Student: The target is the histone chaperone Asf1, with this sequence: MAKVHLLNVTVHNNPATFYTPFQFEIHFECLEELQDDLEFKIIYVGSAETVEFDQTLDQIVVDAVPKGQFKFMFQADPPDIAKIPADDAVGVTVVLITASYRQQEFVRVGYYVNNEYDDQELKDNPPAEPKFDKLVRQIAADQPRVTKFKINWDSPNANPEGEAAAADGCTTGQDSEMVEDSSSNGILKNPEIKQEKSLGNTNEELNNTEHI

The starting binder is a nanobody, numbered sequentially along its chain: QVQLQESGGGTVQPGGSLKLSCSAAPETYRKLTFMGWFRQAPGQEREFVAGIDLYDGSTYYADSVKGRFTISRDNAMNAVYLQMNSVKAEDTAVYYCAASRIIYLNPDFTRIDYWGQGTQVTVSS

Folding the sequences together gives this model.
Amino acid sequence: MAKVHLLNVTVHNNPATFYTPFQFEIHFECLEELQDDLEFKIIYVGSAETVEFDQTLDQIVVDAVPKGQFKFMFQADPPDIAKIPADDAVGVTVVLITASYRQQEFVRVGYYVNNEYDDQELKDNPPAEPKFDKLVRQIAADQPRVTKFKINWDSPNANPEGEAAAADGCTTGQDSEMVEDSSSNGILKNPEIKQEKSLGNTNEELNNTEHI
Amino acid sequence: QVQLQESGGGTVQPGGSLKLSCSAAPETYRKLTFMGWFRQAPGQEREFVAGIDLYDGSTYYADSVKGRFTISRDNAMNAVYLQMNSVKAEDTAVYYCAASRIIYLNPDFTRIDYWGQGTQVTVSS
């Protein structure tokens, strides 16, 4: 039984320059007092081809979380451009917001992020080295991709880094990146009305599933 | 290590005014959602005075100070201010700046991540 529900994510600083901090307003609910820390991360996917270029932009660890509803402004500096492959700098990528308990990720919210030049000459003749200071960042804020994972809420996780690998190896889905059908707006603007919303899956591997 | 710096305490006459300020380092302030003030009189428990949501500017006041105290923020200075007007003897206390990364939406503010060292306010004739 999930002890934490992510109620809503509101995207701020959008559209913006590439160097503008990411800013997400997070609302969540704890259904009972937590015995361990709650952890949130913002992750920028530097290349869709491999996790090697994922950058954790910020992380917040919250201890002593009582029962109730909470909000915070989750802000992160932009990614380190030196770690972004030049071929992936312009165009569409992903930013992820994750929440974990006892080193087990229980929810992941993904947004498509489009980085494009606004200058017509740069659009027509894109340079081989990306001009990040000329990119306009657009987050697809009204199309979140929500994935929920079942975790063990009642026991300390003695093997945190092995959970994803072991679960992948033992579950027939070969998904270190859990794929679930898009199930709801429960995290969106109306947290007390949990409506389903299907995300068009233009990537060949991702589906959202159920509502928790 | 001190994350919050209070200033502005001192002695004030009944009915007078005083302004407290609290600042945070820029890297700390950017991650905060809430700042506010608590106070503790001798022999009393620490009590909430006023608070402000650093993003949307919503303000919160204890009933005992409502209408007399005003909290405000200055995001450019990474600071919040407590304007204390029409002060009374019962306002005498050490005032502590308080900050949190998370706001408890229902019901009150029970979680504080950072405390200042405190500044004395004395209301006397």
């Amino acid at each position: 039984m999930a002890k934490v529900h992510l109620l809503n994510v509101t995207v701020h600083n959008n559209p913006a320059t590439f160097y503008t901090p990411f800013q997400f307003e997070i609302h969540f609910e704890c259904l009972e007092e937590l015995q361990d820390d709650l952890e949130f991360k913002i992750i920028y996917v530097g290349s869709a081809e491999t996790v090697e270029f994922d950058q954790t932009l910020d992380q917040i660890v919250v201890d002593a979380v009582p029962k109730g509803q909470f909000k915070f402004m989750f802000q992160a500096d932009p990614p380190d451009i030196a770690k972004i492959p030049a071929d992936d700098a312009v165009g569409v990528t992903v930013v992820l917001i994750t929440a974990s308990y006892r080193q087990q990720e229980f929810v992941r919210v993904g947004y498509y992020v489009n980085n494009e030049y606004d200058d017509q000459e740069l659009k027509d003749n894109p340079p081989a080295e990306p001009k990040f200071d000329k990119l306009v960042r657009q987050i697809a804020a009204d199309q979140p991709r929500v994935t929920k994972f079942k975790i063990n809420w009642d026991s300390p996780n003695a093997n945190p880094e092995g959970e994803a690998a072991a679960a992948d190896g033992c579950t027939t889905g070969q998904d270190s990146e859990m794929v679930e059908d898009s199930s709801s707006n429960g995290i969106l603007k109306n947290p007390e009305i949990k409506q389903e919303k299907s995300l068009g899956n233009t990537n060949e591997e991702l589906n959202n599933t159920e509502h928790i | 290590q001190v994350q919050l710096q209070e200033s502005g305490g001192g002695t004030v006459q009944p009915g007078g005014s005083l302004k407290l300020s609290c600042s945070a380092a820029p890297e700390t302030y950017r991650k905060l959602t809430f700042m506010g003030w608590f106070r503790q009189a001798p022999g009393q428990e620490r009590e909430f005075v006023a608070g402000i949501d650093l993003y949307d500017g919503s303000t919160y006041y204890a009933d005992s100070v409502k209408g007399r105290f005003t909290i405000s923020r200055d995001n450019a200075m990474n600071a919040v201010y407590l304007q204390m007007n029409s002060v009374k003897a019962e306002d005498t206390a050490v005032y502590y700046c308080a900050a949190s990364r998370i706001i408890y939406l229902n019901p009150d503010f029970t979680r504080i991540d950072y405390w200042g060292q405190g500044t004395q306010v004395t209301v006397s004739s």

Where does it sit?

Tutor: Mainly on the target's strands and loop from D58 to M73, where hydrophobic I60, V62, F70 and F72 lie among charged D58, D63 and K71. All structures and binding changes here come from a model's predictions of each variant's interface, not from measurement.

Student: In the binder, R30 in CDR1 grazes target Q75, and I102 in CDR3 rests against target V62, F70 and F72. True or false: R to Q at position 30 with I to M at position 102 would boost affinity.

Tutor: False; predicted affinity goes down, so the starting design stays. The mutant has no reliable pose, and neither swap can be blamed alone.

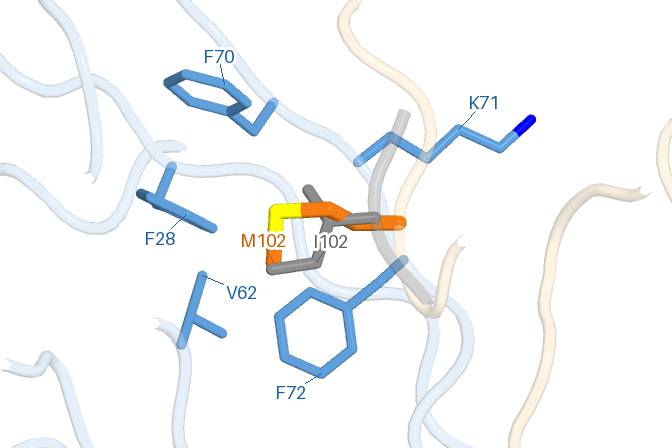
I to M at position 102 near target V62, F70 and F72, with the old side chain gray, the new one orange and the target's residues blue. Dashes in these pictures mark polar contacts in a single prediction; the discussion ignores those that don't recur across predictions.

Student: L105 in CDR3 touches target Q69, F70 and K71, with a backbone hydrogen bond to Q69. Suppose we introduce L to M at position 105. What happens to binding?

Tutor: It is predicted to improve, and the swap is kept. M105 retains those contacts and adds target H27, perhaps through its longer, flexible side chain. The pose shifts, costing binder D56 its salt bridge to target K71.

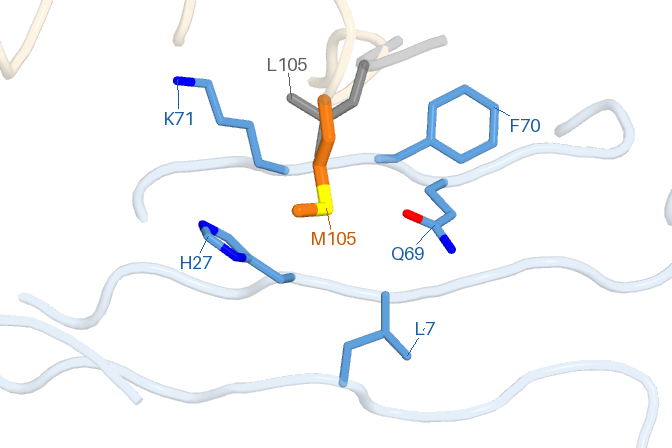
L to M at position 105, near target H27, Q69, F70 and K71.

Student: In CDR3, I103 touches target K71 and bonds to its backbone, while Y104 leans on target F70. Is the mutant with I to W at position 103 and Y to M at position 104 worse than the best design so far?

Tutor: Yes, far worse in the prediction, so both are dropped. No dependable pose emerges to show why.

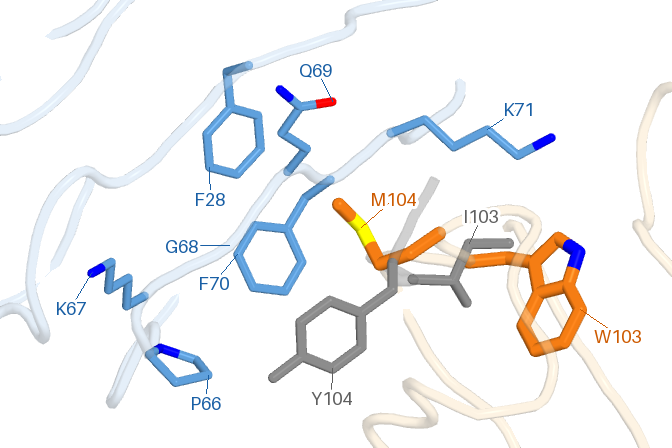
I to W at position 103 and Y to M at position 104, laid onto the earlier pose near target F70 and K71.

Student: Does I to G at position 103, removing the side chain against target K71, favour or disfavour binding?

Tutor: It disfavours predicted binding, so I103 stays. The backbone bond survives in a shifted pose, but this residue's packing disappears. Glycine may also loosen the loop.

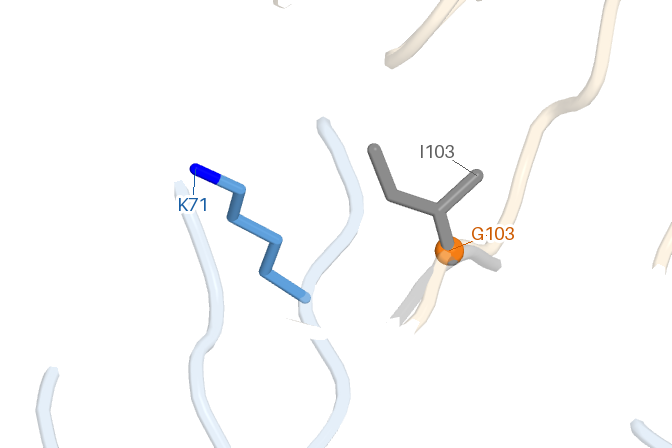
I to G at position 103, beside target K71.

Student: True or false: Y to W at position 104, where the binder meets target F70, would raise affinity.

Tutor: False; computed affinity falls sharply, so Y104 stays. Tryptophan also reaches target P66 and G68, but the pose moves and binder K31 loses its salt bridge to target D58. The larger ring may displace the binder.

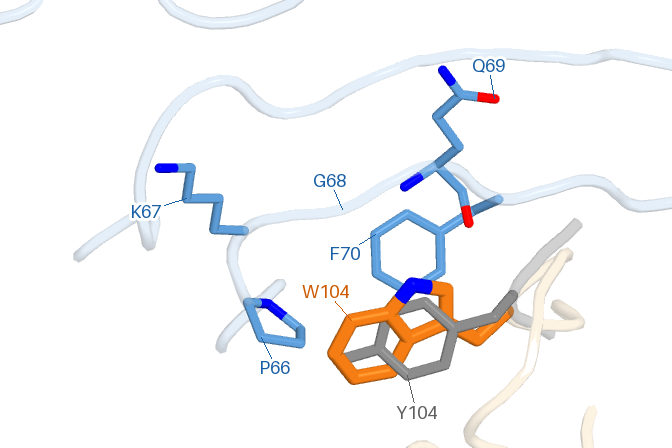
Y to W at position 104, near target P66, G68 and F70.

Student: T33 in CDR1 touches target F72 and hydrogen-bonds to the backbone of target M73. What would T to F at position 33 do?

Tutor: Binding is expected to weaken greatly, so the swap is discarded. There is no trustworthy pose, but phenylalanine's side chain cannot make that bond and may be too bulky.

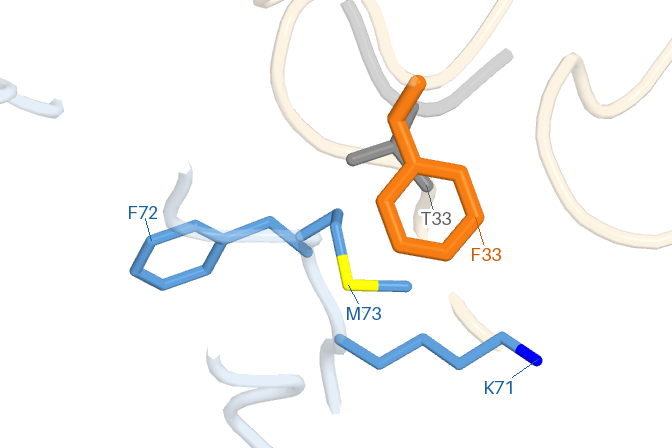
T to F at position 33, near target K71, F72 and M73.

Student: R111 in CDR3 touches target P66 and bonds to the backbone of target D63 and A64. Is R to M at position 111 worse when paired with I to F at position 103, beside target K71?

Tutor: Yes, predicted binding is much worse, and neither is kept. In a shifted pose, F103 holds the old contacts, while M111 trades hydrogen bonds for packing against target V62, V65, P66 and F70. Losing those bonds may hurt, though the swaps cannot be separated.

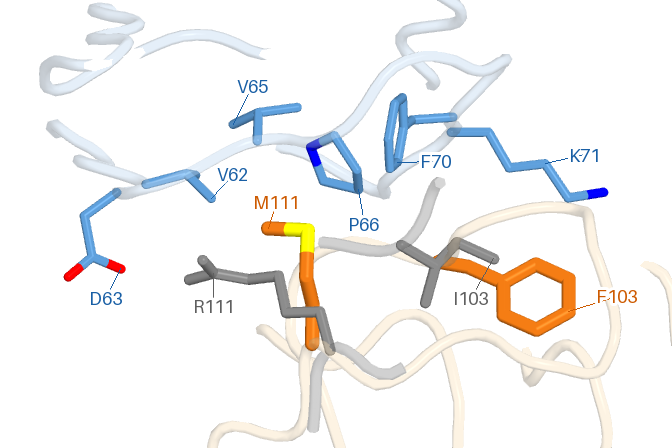
R to M at position 111 and I to F at position 103 near target D63, P66 and K71, with the old binder laid onto the new pose.

Student: Y55 in CDR2 touches target Q23 and M73. Comment on Y to L at position 55, again with I to F at position 103 beside target K71.

Tutor: The pair strongly disfavours modelled binding and is dropped. L55 meets target E25, K71 and M73, but the pose shifts, and binder M105 loses its contact with target H27 and its bond to target Q69. Every mutant with an aromatic at 103 fares badly, hinting at crowding, but each carries a second swap.

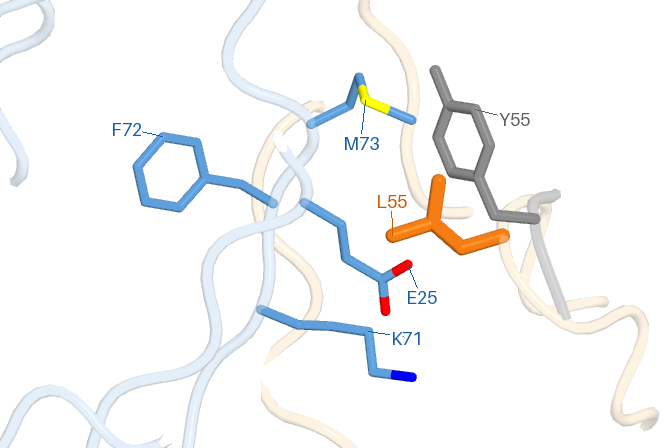
Y to L at position 55 near target E25, K71 and M73, with the old binder laid onto the new pose.

Student: K31 in CDR1 forms a salt bridge with target D58. True or false: K to H at position 31 would boost affinity.

Tutor: True, predicted affinity goes up, and H31 joins M105 in the best design so far. Histidine both hydrogen-bonds to D58 and lies against it, possibly a snugger fit. The pose also adjusts, giving binder R101 a salt bridge to target D63.

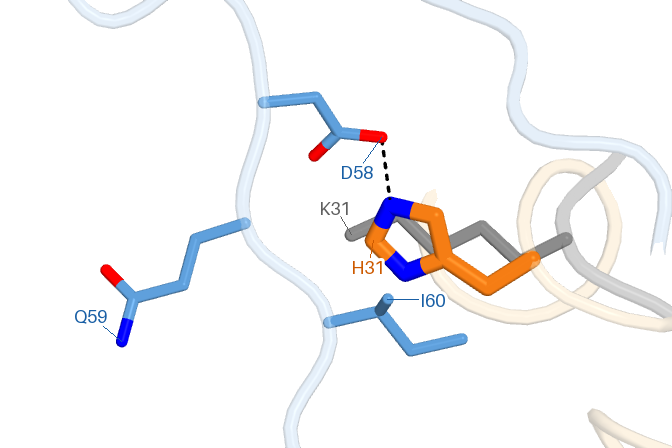
K to H at position 31, near target D58, Q59 and I60.

Student: That R101, in CDR3, also touches target I60 and bonds to the backbone of target V61. T110, in the same loop, has no steady contact. Suppose we make R to L at position 101 and T to S at position 110?

Tutor: Binding is predicted to improve, and both carry forward. L101 keeps only the I60 contact, S110 still has no steady partner, and binder R111 takes over the salt bridge to target D63. Leucine plausibly suits hydrophobic I60, but neither swap earns sole credit.

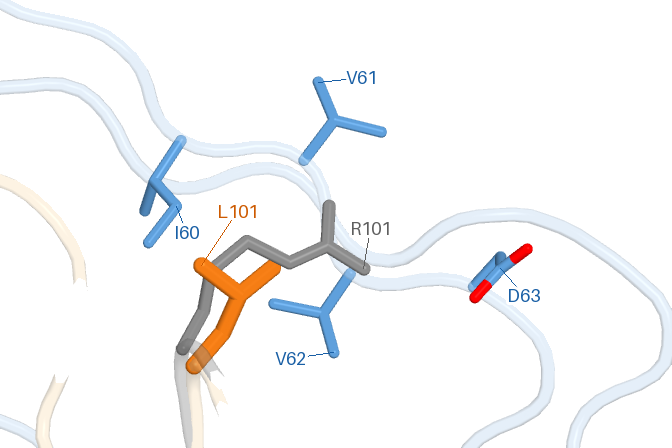
R to L at position 101, near target I60, V61 and D63.

Student: Binder I102 now nestles among target F28, V62, V65, F70 and F72, while M105 meets target H27 and Q69 through K71. Is I to L at position 102 with M to L at position 105 worse?

Tutor: Yes, far worse by prediction, so both are rejected. Without a credible pose, contacts cannot explain it.

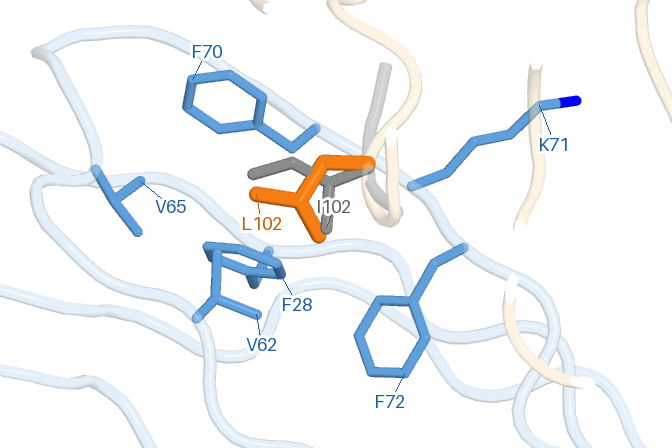
I to L at position 102, among target F28, V62, V65, F70 and F72.

Student: Back to the binder's contact with target F72 and M73. Does T to N at position 33 favour or disfavour binding?

Tutor: Neither, in the model, so T33 stays. Asparagine preserves the packing and the bond to M73's backbone, suggesting that a small polar side chain suffices.

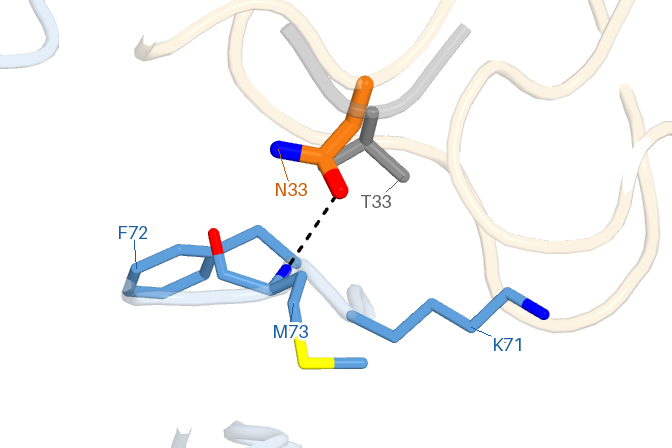
T to N at position 33, near target K71, F72 and M73.

Student: True or false: T to N at position 33 would boost affinity together with Y to Q at position 104, which replaces the ring against target F70.

Tutor: False; predicted affinity stays about level, and neither is adopted. N33 again bonds to target M73, and Q104 still touches F70, which may explain the tolerance.

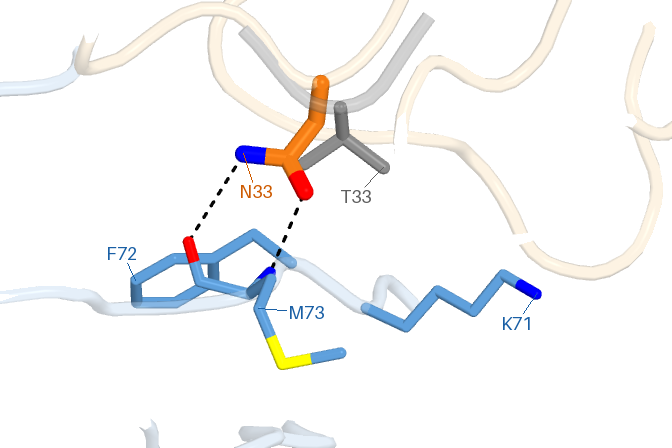
T to N at position 33 in the double mutant, near target F72 and M73.

Student: Suppose M to L at position 105 comes alone, where the binder touches target H27 and Q69 through K71?

Tutor: Little change in binding is expected, and M105 stays. Leucine now makes the same contacts, including H27, so methionine's earlier advantage seems to depend on the surrounding design.

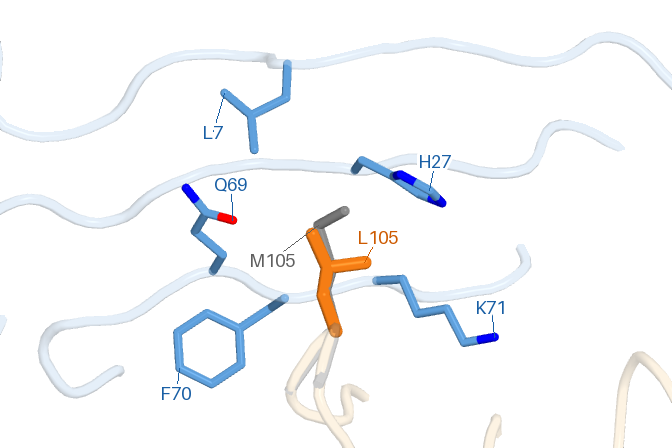
M to L at position 105, near target H27, Q69, F70 and K71.

Student: Is I to L at position 102 worse on its own, in that hydrophobic cluster around target F70 and F72?

Tutor: Yes, predicted binding is worse, so I102 stays. Leucine touches the same residues, so the contacts don't explain it; isoleucine's branching may fit better.

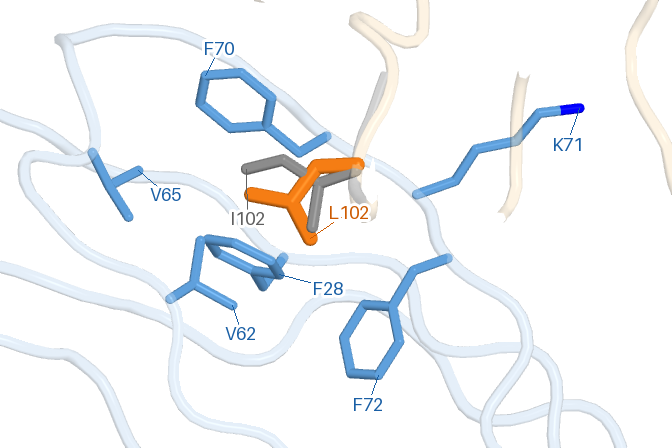
I to L at position 102, near target F28, V62, V65, F70 and F72.

Student: Comment on Y to Q at position 104 alone, against target F70.

Tutor: It disfavours computed binding, so Y104 stays. Glutamine still touches F70, but the pose shifts. Tyrosine may seat the loop better, though why glutamine is tolerated alongside binder N33 is unclear.

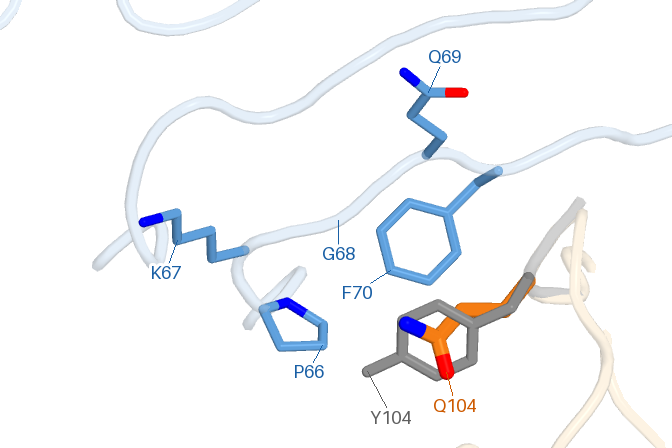
Y to Q at position 104, near target P66, G68 and F70.

Student: Which design is best overall?

Tutor: The one carrying H31, L101, M105 and S110, predicted to bind far better than the start, with a confidently modelled interface: QVQLQESGGGTVQPGGSLKLSCSAAPETYRHLTFMGWFRQAPGQEREFVAGIDLYDGSTYYADSVKGRFTISRDNAMNAVYLQMNSVKAEDTAVYYCAASLIIYMNPDFSRIDYWGQGTQVTVSS

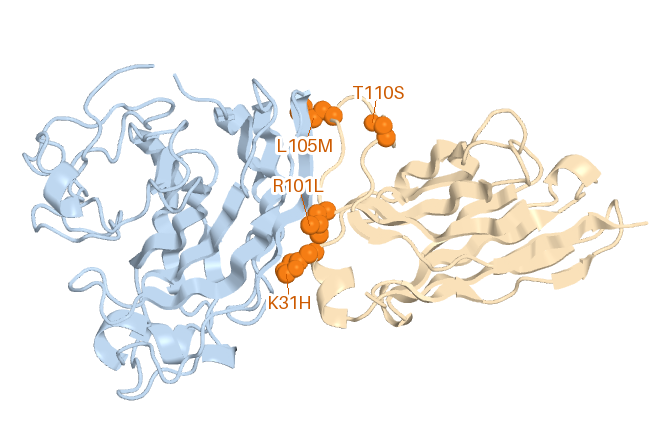
The whole final complex, with the target pale blue, the binder pale orange and side chains that differ from the start as orange spheres.

Student: So what does this target want from a binder?

Tutor: The predictions favour a largely hydrophobic CDR3: isoleucine at 102 in the target's nonpolar cluster, isoleucine at 103 and methionine or leucine at 105 pairing with the target's backbone, tyrosine at 104, and probably leucine at 101. Around it they favour polar partners: histidine at 31 for target D58, a small hydrogen-bonding residue at 33 for target M73, and the retained binder D53 and R111 for target K71 and D63. They discourage bulky rings at 33 and probably 103, glycine at 103, tryptophan at 104, and even leucine at 102.